An isoleucine on a helix near the N terminus marked the site on the medium/long-chain acyl-CoA thioesterase YigI. Around it lay a proline, a threonine and several alanines of the same helix, bordered by a histidine-bearing loop and a strand. The binder was a helical minibinder of 91 residues. All structures and effects on binding described here were computed, and none was measured.

Target sequence: MPDHIHPDTIARMTAAFARQGIMQTLGVTIAEVTAGRVTLTLPFRTDLTQHHGFLHAGVVTTVMDSAAGFAAFTLMDDAAEVLTAEFKASFLNPARGDHFRMVGEVVKSGRTLSFAEARAYAVTGDGEVLIATLTATMMAVRNPALRQGA

Starting binder: SSRTERQLAEVEKYSAKAEKGSGTLAGALKHVNYILAEITLAKFAINKNKKAGNKKKVKKYKKKLKKAQKAFKYFNKRLKKMEAADRAANQ

Backbone model:
Amino acid sequence: MPDHIHPDTIARMTAAFARQGIMQTLGVTIAEVTAGRVTLTLPFRTDLTQHHGFLHAGVVTTVMDSAAGFAAFTLMDDAAEVLTAEFKASFLNPARGDHFRMVGEVVKSGRTLSFAEARAYAVTGDGEVLIATLTATMMAVRNPALRQGA
Amino acid sequence: SSRTERQLAEVEKYSAKAEKGSGTLAGALKHVNYILAEITLAKFAINKNKKAGNKKKVKKYKKKLKKAQKAFKYFNKRLKKMEAADRAANQ
């Protein structure tokens, strides 16, 4: 089923998310997870703004990269960890909103390389404005020595 | 129920099974990962039901969130001790 994810994959992905310190620092939460597609959200905060009062482009980029990476991660096998090899972000509109949604989606998955995209939206009331896009190459790394924490 | 609510129920079943195998380092890690999934999905379920105005479900998932957060505190601390012991044994 295209929308179903095995519980093991959900558990691995959400644990990686929960242990990613920058997600906690930025106040990012997971809004939706399906196979090859992850939606992350964060509220507007004045301590995350650039000098004109918009959400900082670095914050927008960080969350888009994470959404794309976790989207790719949902299609990888249990032995894989995901790393970003490269991305390009384009900023289309000022990041003005009450909260933000970043939608990551896999375009093409492979054993080693996955090609993903992300879109960021500023949300006000019932409306959304597309503020940025990202394209990224994600790498599956299968190195048993890569354990988190000590 | 919604997709998130079904995913949470499924994860809870796997979490209970993983707890039974949590005497090993690998089993303990798997169990903690399921608890983190419970926390993540419960938070989303709370927000979704708040938007829908479903007070009964908001209360239900807040209780589940609290229970999972308590479990995480305990089992994650235990996991870190097991990881440290394993690292010491392999150096």

The binder's first helix faced the target's N-terminal loop, Pro7 and Ile10, while its second followed the target helix and reached Ile30 and Ala31 on the strand. Each trial made one substitution in the template, meaning the best design up to that point, and was compared with it.

Trial 1, N76Y in the binder's third helix, came out behind in the prediction. Asn76 had made no consistent contact with the target, and the tyrosine variant could not be placed reliably, so the contacts did not explain the result. Asparagine stayed.

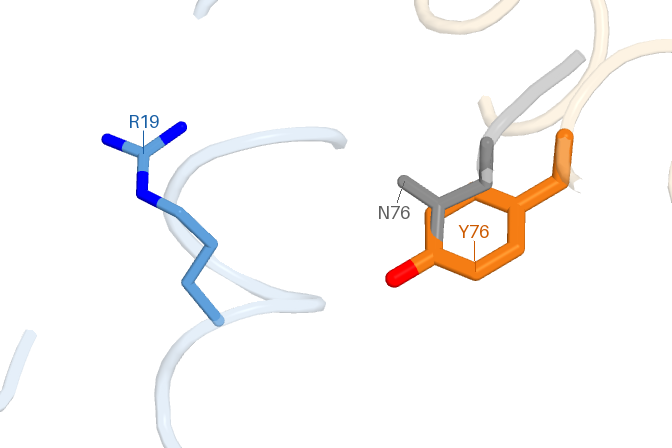
N76Y is shown with target Arg19, with the old side chain in gray, the new one in orange and the target residue in blue. Here and below, any dashes link polar atoms that lie close in one sampled model; only those that persist from model to model count as bonds in the text.

Trial 2, Y34K in the second helix, underperformed in silico. Tyr34 had rested against target Pro7 and Ala11 and hydrogen-bonded to both the side chain and backbone of Asp8. With lysine, the binding mode became uncertain. A flexible chain probably could not replace the ring's broad surface and well-placed hydroxyl, and the template kept tyrosine.

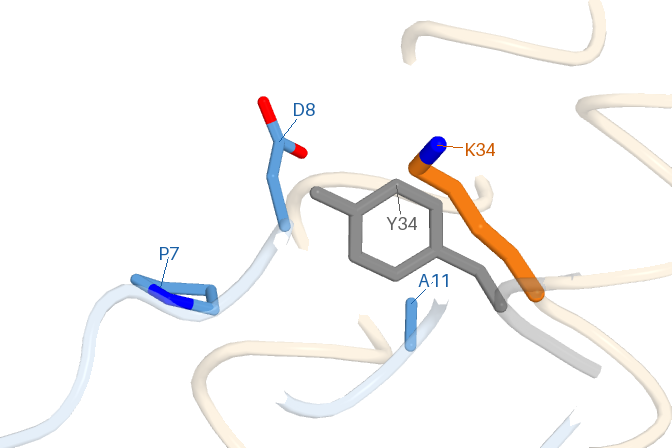
Y34K is shown with target Pro7, Asp8 and Ala11.

With A37E in trial 3, computed binding went down sharply. Ala37, on the second helix, had sat against target Ala11, and the glutamate variant yielded no dependable arrangement of the complex. Facing alanines let helices approach closely, which likely left little room for a longer, charged side chain. The substitution was dropped.

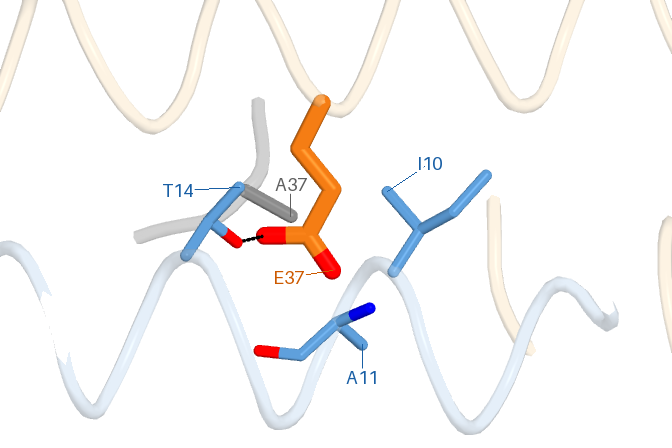
A37E appears with target Ile10, Ala11 and Thr14.

Trial 4, F44I farther along the second helix, came out far ahead in the prediction. Phe44 had contacted target Ala31, whereas isoleucine engaged Ile30 as well. Elsewhere, binder Ala37 reached target Ile10 and binder Lys48 formed a salt bridge with target Glu32, although binder Tyr34 lost its bond to the backbone of target Asp8. The compact, branched side chain seemed to seat the helix better against the strand. This variant became the template.

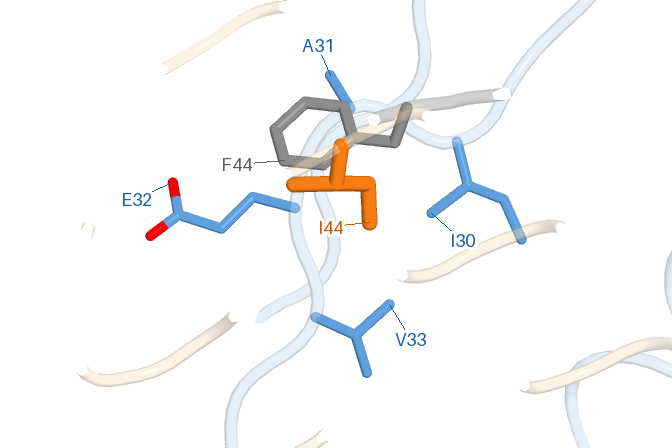
F44I is shown beside target Ile30, Ala31, Glu32 and Val33.

In trial 5, R3I near the start of the first helix was predicted to improve binding. Arg3 had formed a salt bridge with target Asp3; isoleucine instead lay against target Asp3 and Thr34. Binder Val11 gained contact with target Ile10, while binder Leu36 eased away from target Ala15. Exposed salt bridges often contribute little, so nonpolar contact may have been worth more here. R3I was carried forward alongside F44I.

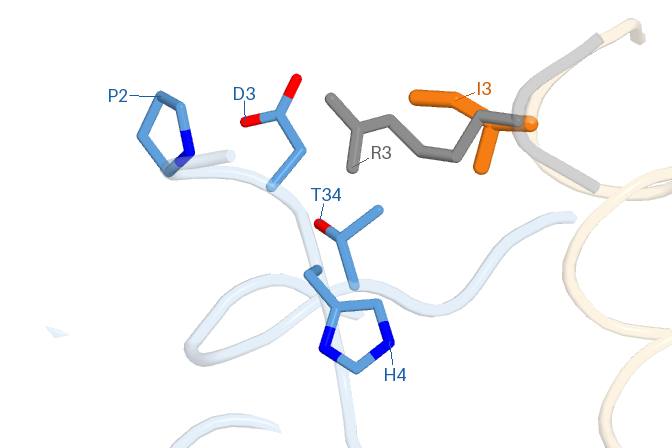
R3I is shown with target Pro2, Asp3, His4 and Thr34.

Trial 6, I44L, fell far behind the template in the prediction. Leucine kept contact with target Ala31 but exchanged Ile30 for Glu32. Binder Gln7 lost its hydrogen bond to the backbone of target Val33, while binder Asn33 gained one to target Arg19. Like phenylalanine, leucine missed target Ile30, suggesting that isoleucine's branch next to the backbone supplied the fit. Ile44 was retained.

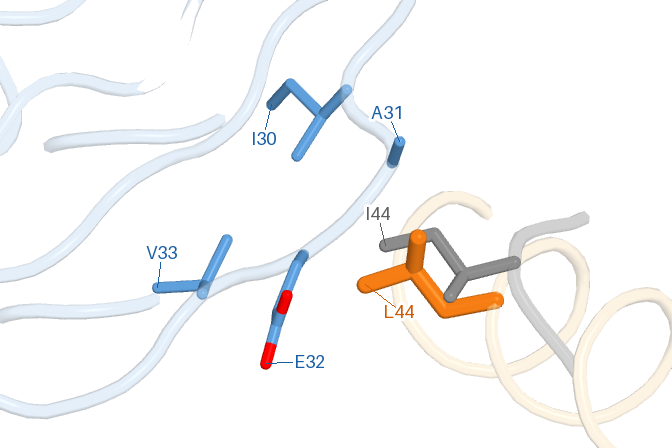
I44L appears with target Ile30, Ala31, Glu32 and Val33.

Computed binding went down with Y14E in trial 7. Tyr14, on the first helix, had covered target His6 and Pro7, where the loop entered the helix. Glutamate touched only Pro7, although binder Leu36 regained its contact with target Ala15. Losing the aromatic surface against the histidine was a plausible cost, and the template was unchanged.

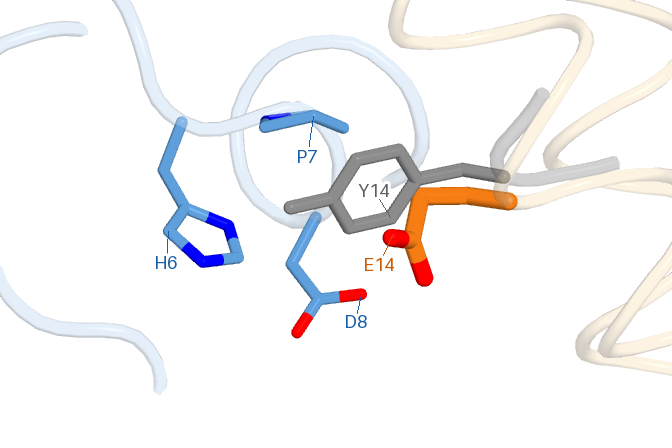
Y14E is shown with target His6, Pro7 and Asp8.

Trial 8, V11N in the first helix, was predicted to impair binding. Valine had nestled against target Pro7 and Ile10, but asparagine only grazed Pro7, and binder Gln7 lost its bond to target Val33. New contacts from binder Leu29 to target Ala150 and from binder Ile44 to target Glu32 did not compensate. A polar amide appeared poorly matched to this hydrophobic patch, so valine remained.

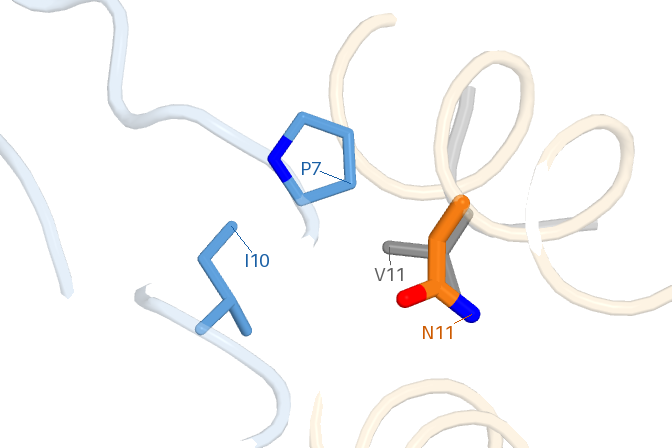
V11N is shown beside target Pro7 and Ile10.

L36F, in the second helix, underperformed in silico in trial 9. Leu36 had only brushed target Thr14, Ala15 and Ala18. Phenylalanine made firmer contact with Thr14 and Ala18, but the bond between binder Gln7 and target Val33 disappeared. Accommodating the ring may have disturbed the interface some distance away. The substitution was not kept.

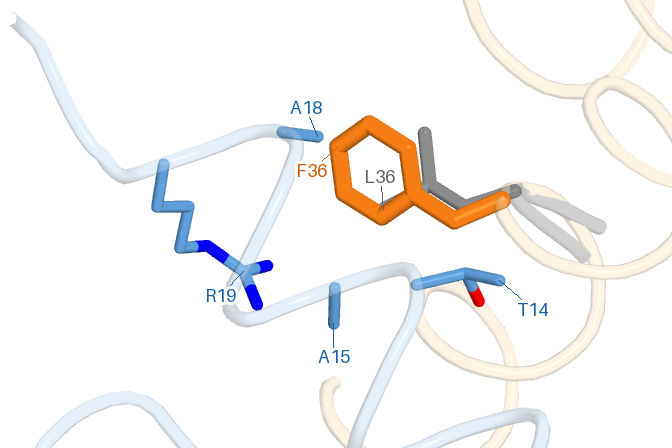
L36F appears with target Thr14, Ala15, Ala18 and Arg19.

Trial 10, Y14I, sent computed binding down steeply. Isoleucine held target Pro7 but lost His6. Binder Gln7 and Val11 both left target Ile10, and the bond to target Val33 broke. The second helix gained hydrogen bonds, from Tyr34 to the backbone of target Asp8 and from the Ala37 backbone to target Thr14, and its Ile44 met target Glu32. As with glutamate, the missing ring probably mattered, here compounded by a loosened first helix. Tyr14 stayed.

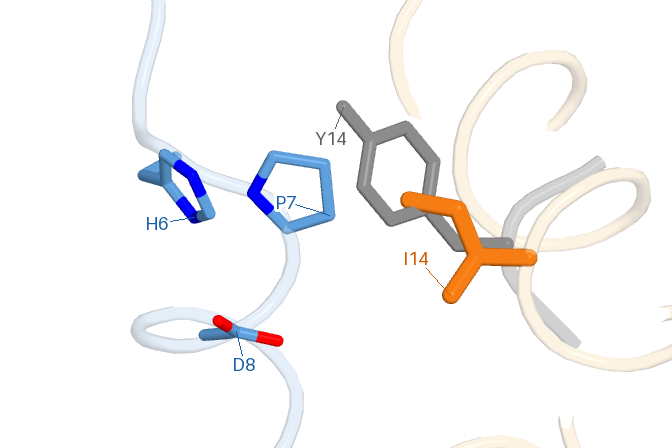
Y14I is shown with target His6, Pro7 and Asp8.

In trial 11, Q7I in the first helix came out far behind in the prediction. Glutamine had lain against target Ile5 and Ile10 while hydrogen-bonding to the Val33 backbone, thereby linking loop, helix and strand. Isoleucine made no lasting contact, the binder shifted on the target, and binder Val11 lost target Ile10. The amide's bond seemed to help fix the binder's position, and Gln7 was retained.

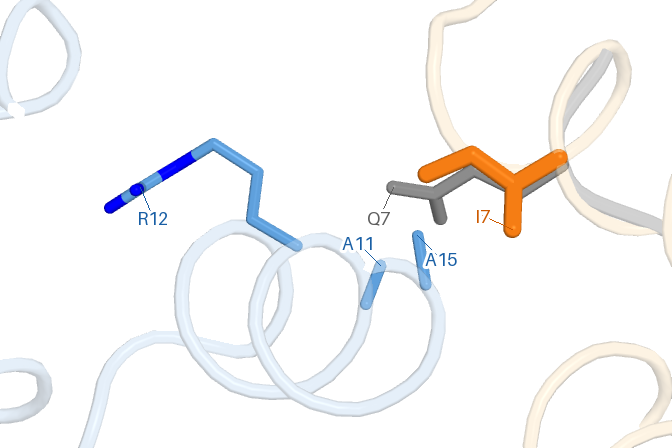
Q7I is shown with target Ala11, Arg12 and Ala15, with the old binder laid onto the new pose.

Trial 12, A37L, was predicted to impair binding severely. Leucine kept alanine's contacts with target Ile10 and Ala11 and added Thr14. Binder Tyr34 also bonded to the backbone of target Asp8, and binder Leu36 met target Ala15. However, binder Gln7 and Val11 both lost target Ile10. Together with A37E, this suggested that bulk was unwelcome here, leucine perhaps crowding out the first helix. The template kept alanine.

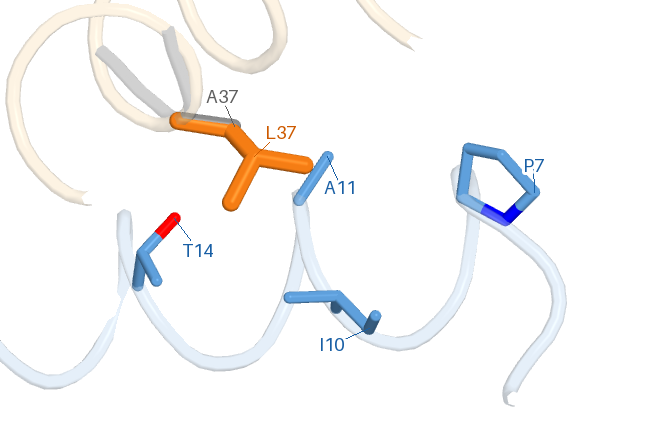
A37L appears with target Pro7, Ile10, Ala11 and Thr14.

T40V left computed binding about level in trial 13. At this second-helix position, threonine and valine both contacted target Thr14 and Ile30. The side chains are nearly the same shape, so shape apparently counted for more than the hydroxyl. Thr40 remained in the template.

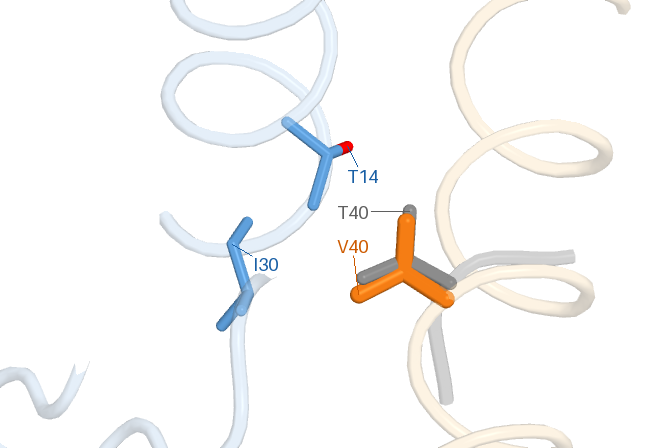
T40V is shown with target Thr14 and Ile30.

Trial 14, Q7V, underperformed by a wide margin in silico. No reliable placement emerged to compare with glutamine's contacts at target Ile5, Ile10 and Val33. Valine is shorter and has no side-chain group for hydrogen bonding, so it likely shared isoleucine's shortcoming at this position. It was set aside.

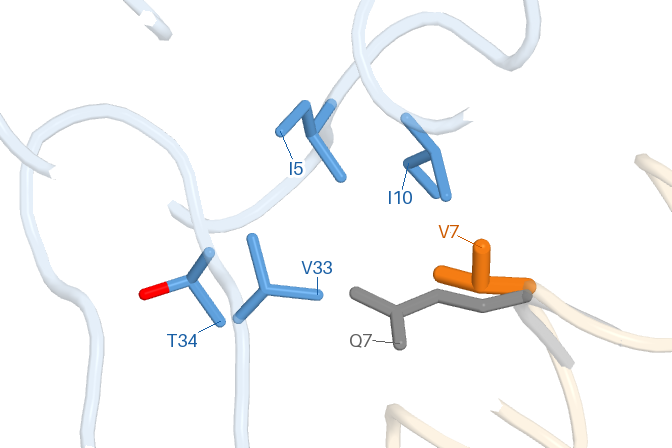
Q7V is shown with target Ile5, Ile10, Val33 and Thr34, with the variant laid onto the earlier design's pose.

With Q7D in trial 15, computed binding went down markedly. Aspartate still touched target Ile10 and formed a hydrogen bond to His4, but it gave up Ile5 and the Val33 backbone. Binder Ile44 added contact with target Glu32. Polarity alone therefore seemed insufficient: all three replacements lacked glutamine's reach and its amide. Glutamine stayed.

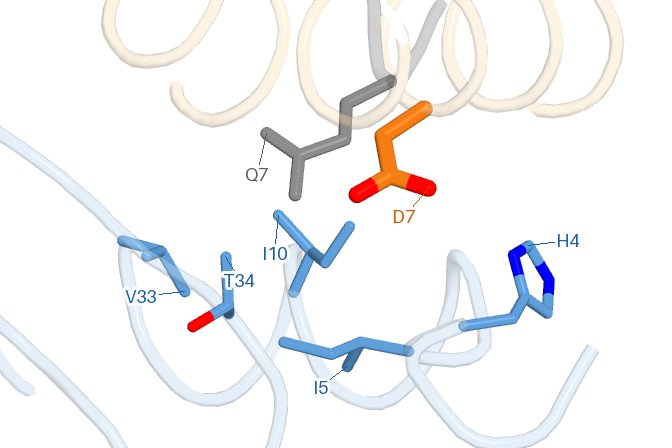
Q7D appears with target His4, Ile5, Ile10, Val33 and Thr34.

Trial 16, N33D in the second helix, came out roughly even in the prediction. Asparagine had touched target Ala11 and Ala15, and aspartate kept only Ala15. Neither the lost contact nor the added charge appeared to matter much at this edge of the interface, and the template kept Asn33.

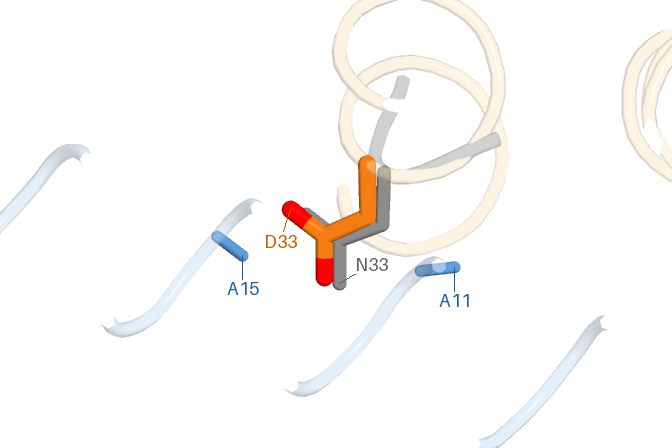
N33D is shown beside target Ala11 and Ala15.

In trial 17, Y34R was predicted to impair binding. Arginine formed a salt bridge with target Asp8 but lost the ring's close contact with Pro7, Asp8 and Ala11, and binder Val11 parted from target Ile10. Read alongside Y34K, this implied that a complementary charge could not make up for the aromatic surface. Tyrosine was retained.

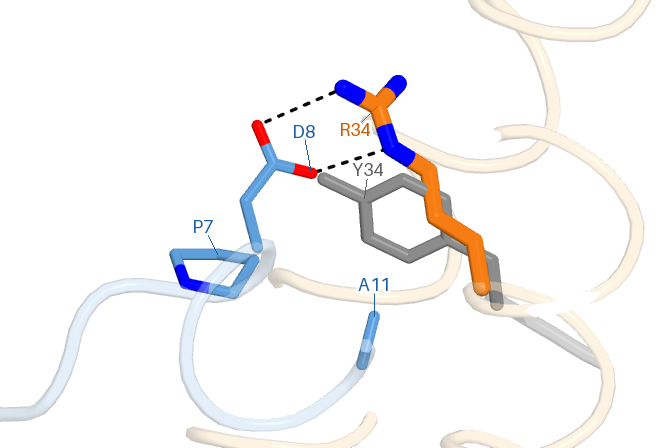
Y34R is shown with target Pro7, Asp8 and Ala11.

Trial 18, L36I, outperformed the template in silico. Where leucine had skimmed target Thr14, Ala15 and Ala18, isoleucine settled onto Thr14 and Ala15, and binder Tyr34 recovered its hydrogen bond to the backbone of target Asp8. Branching close to the backbone probably suited this shallow surface better than the more distant bulk of leucine or phenylalanine. The substitution was kept.

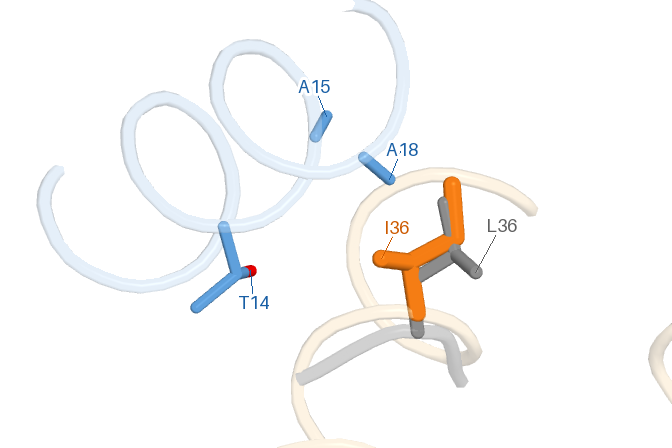
L36I appears with target Thr14, Ala15 and Ala18.

The best design overall combined R3I, L36I and F44I. It came out far ahead of the starting binder in the prediction, and its interface was modelled with confidence.

Final binder: SSITERQLAEVEKYSAKAEKGSGTLAGALKHVNYIIAEITLAKIAINKNKKAGNKKKVKKYKKKLKKAQKAFKYFNKRLKKMEAADRAANQ

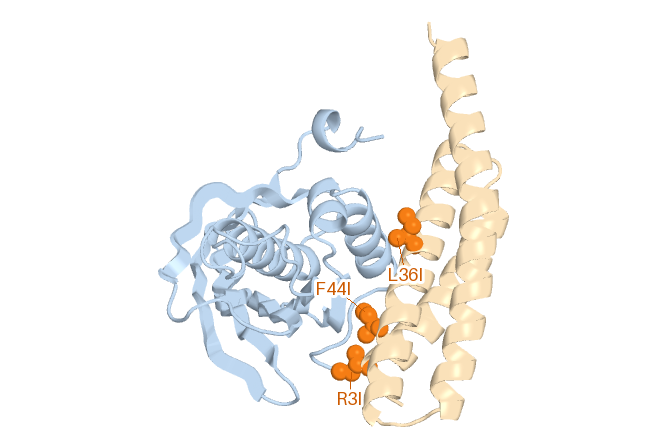
The whole final complex is shown with the target in pale blue, the binder in pale orange and the side chains from R3I, L36I and F44I as orange spheres.

Against this target, the predictions favored closely fitted nonpolar surfaces supported by specific hydrogen bonds. On the binder's first helix, that meant glutamine at position 7 to reach the backbone of target Val33, valine at 11 against target Pro7 and Ile10, tyrosine at 14 over target His6 and Pro7, and isoleucine at 3 beside target Thr34. On the second, it meant tyrosine at 34 across target Pro7, Asp8 and Ala11, a small alanine at 37, and isoleucines at 36 and 44 against the target's helix and strand respectively. Binder position 33 accepted asparagine or aspartate, and position 40 threonine or valine. Binder Glu10 and Lys48 paired with target His4 and Glu32 but were never varied.

The predictions disfavored enlarging binder Ala37, shortening Gln7, making Val11 polar, replacing either interface tyrosine with the nonaromatic residues tried, and using leucine or phenylalanine at 36 or 44. Added local contact did not improve computed binding in any variant that gave up the first helix's hold on target Ile10 or the Val33 backbone.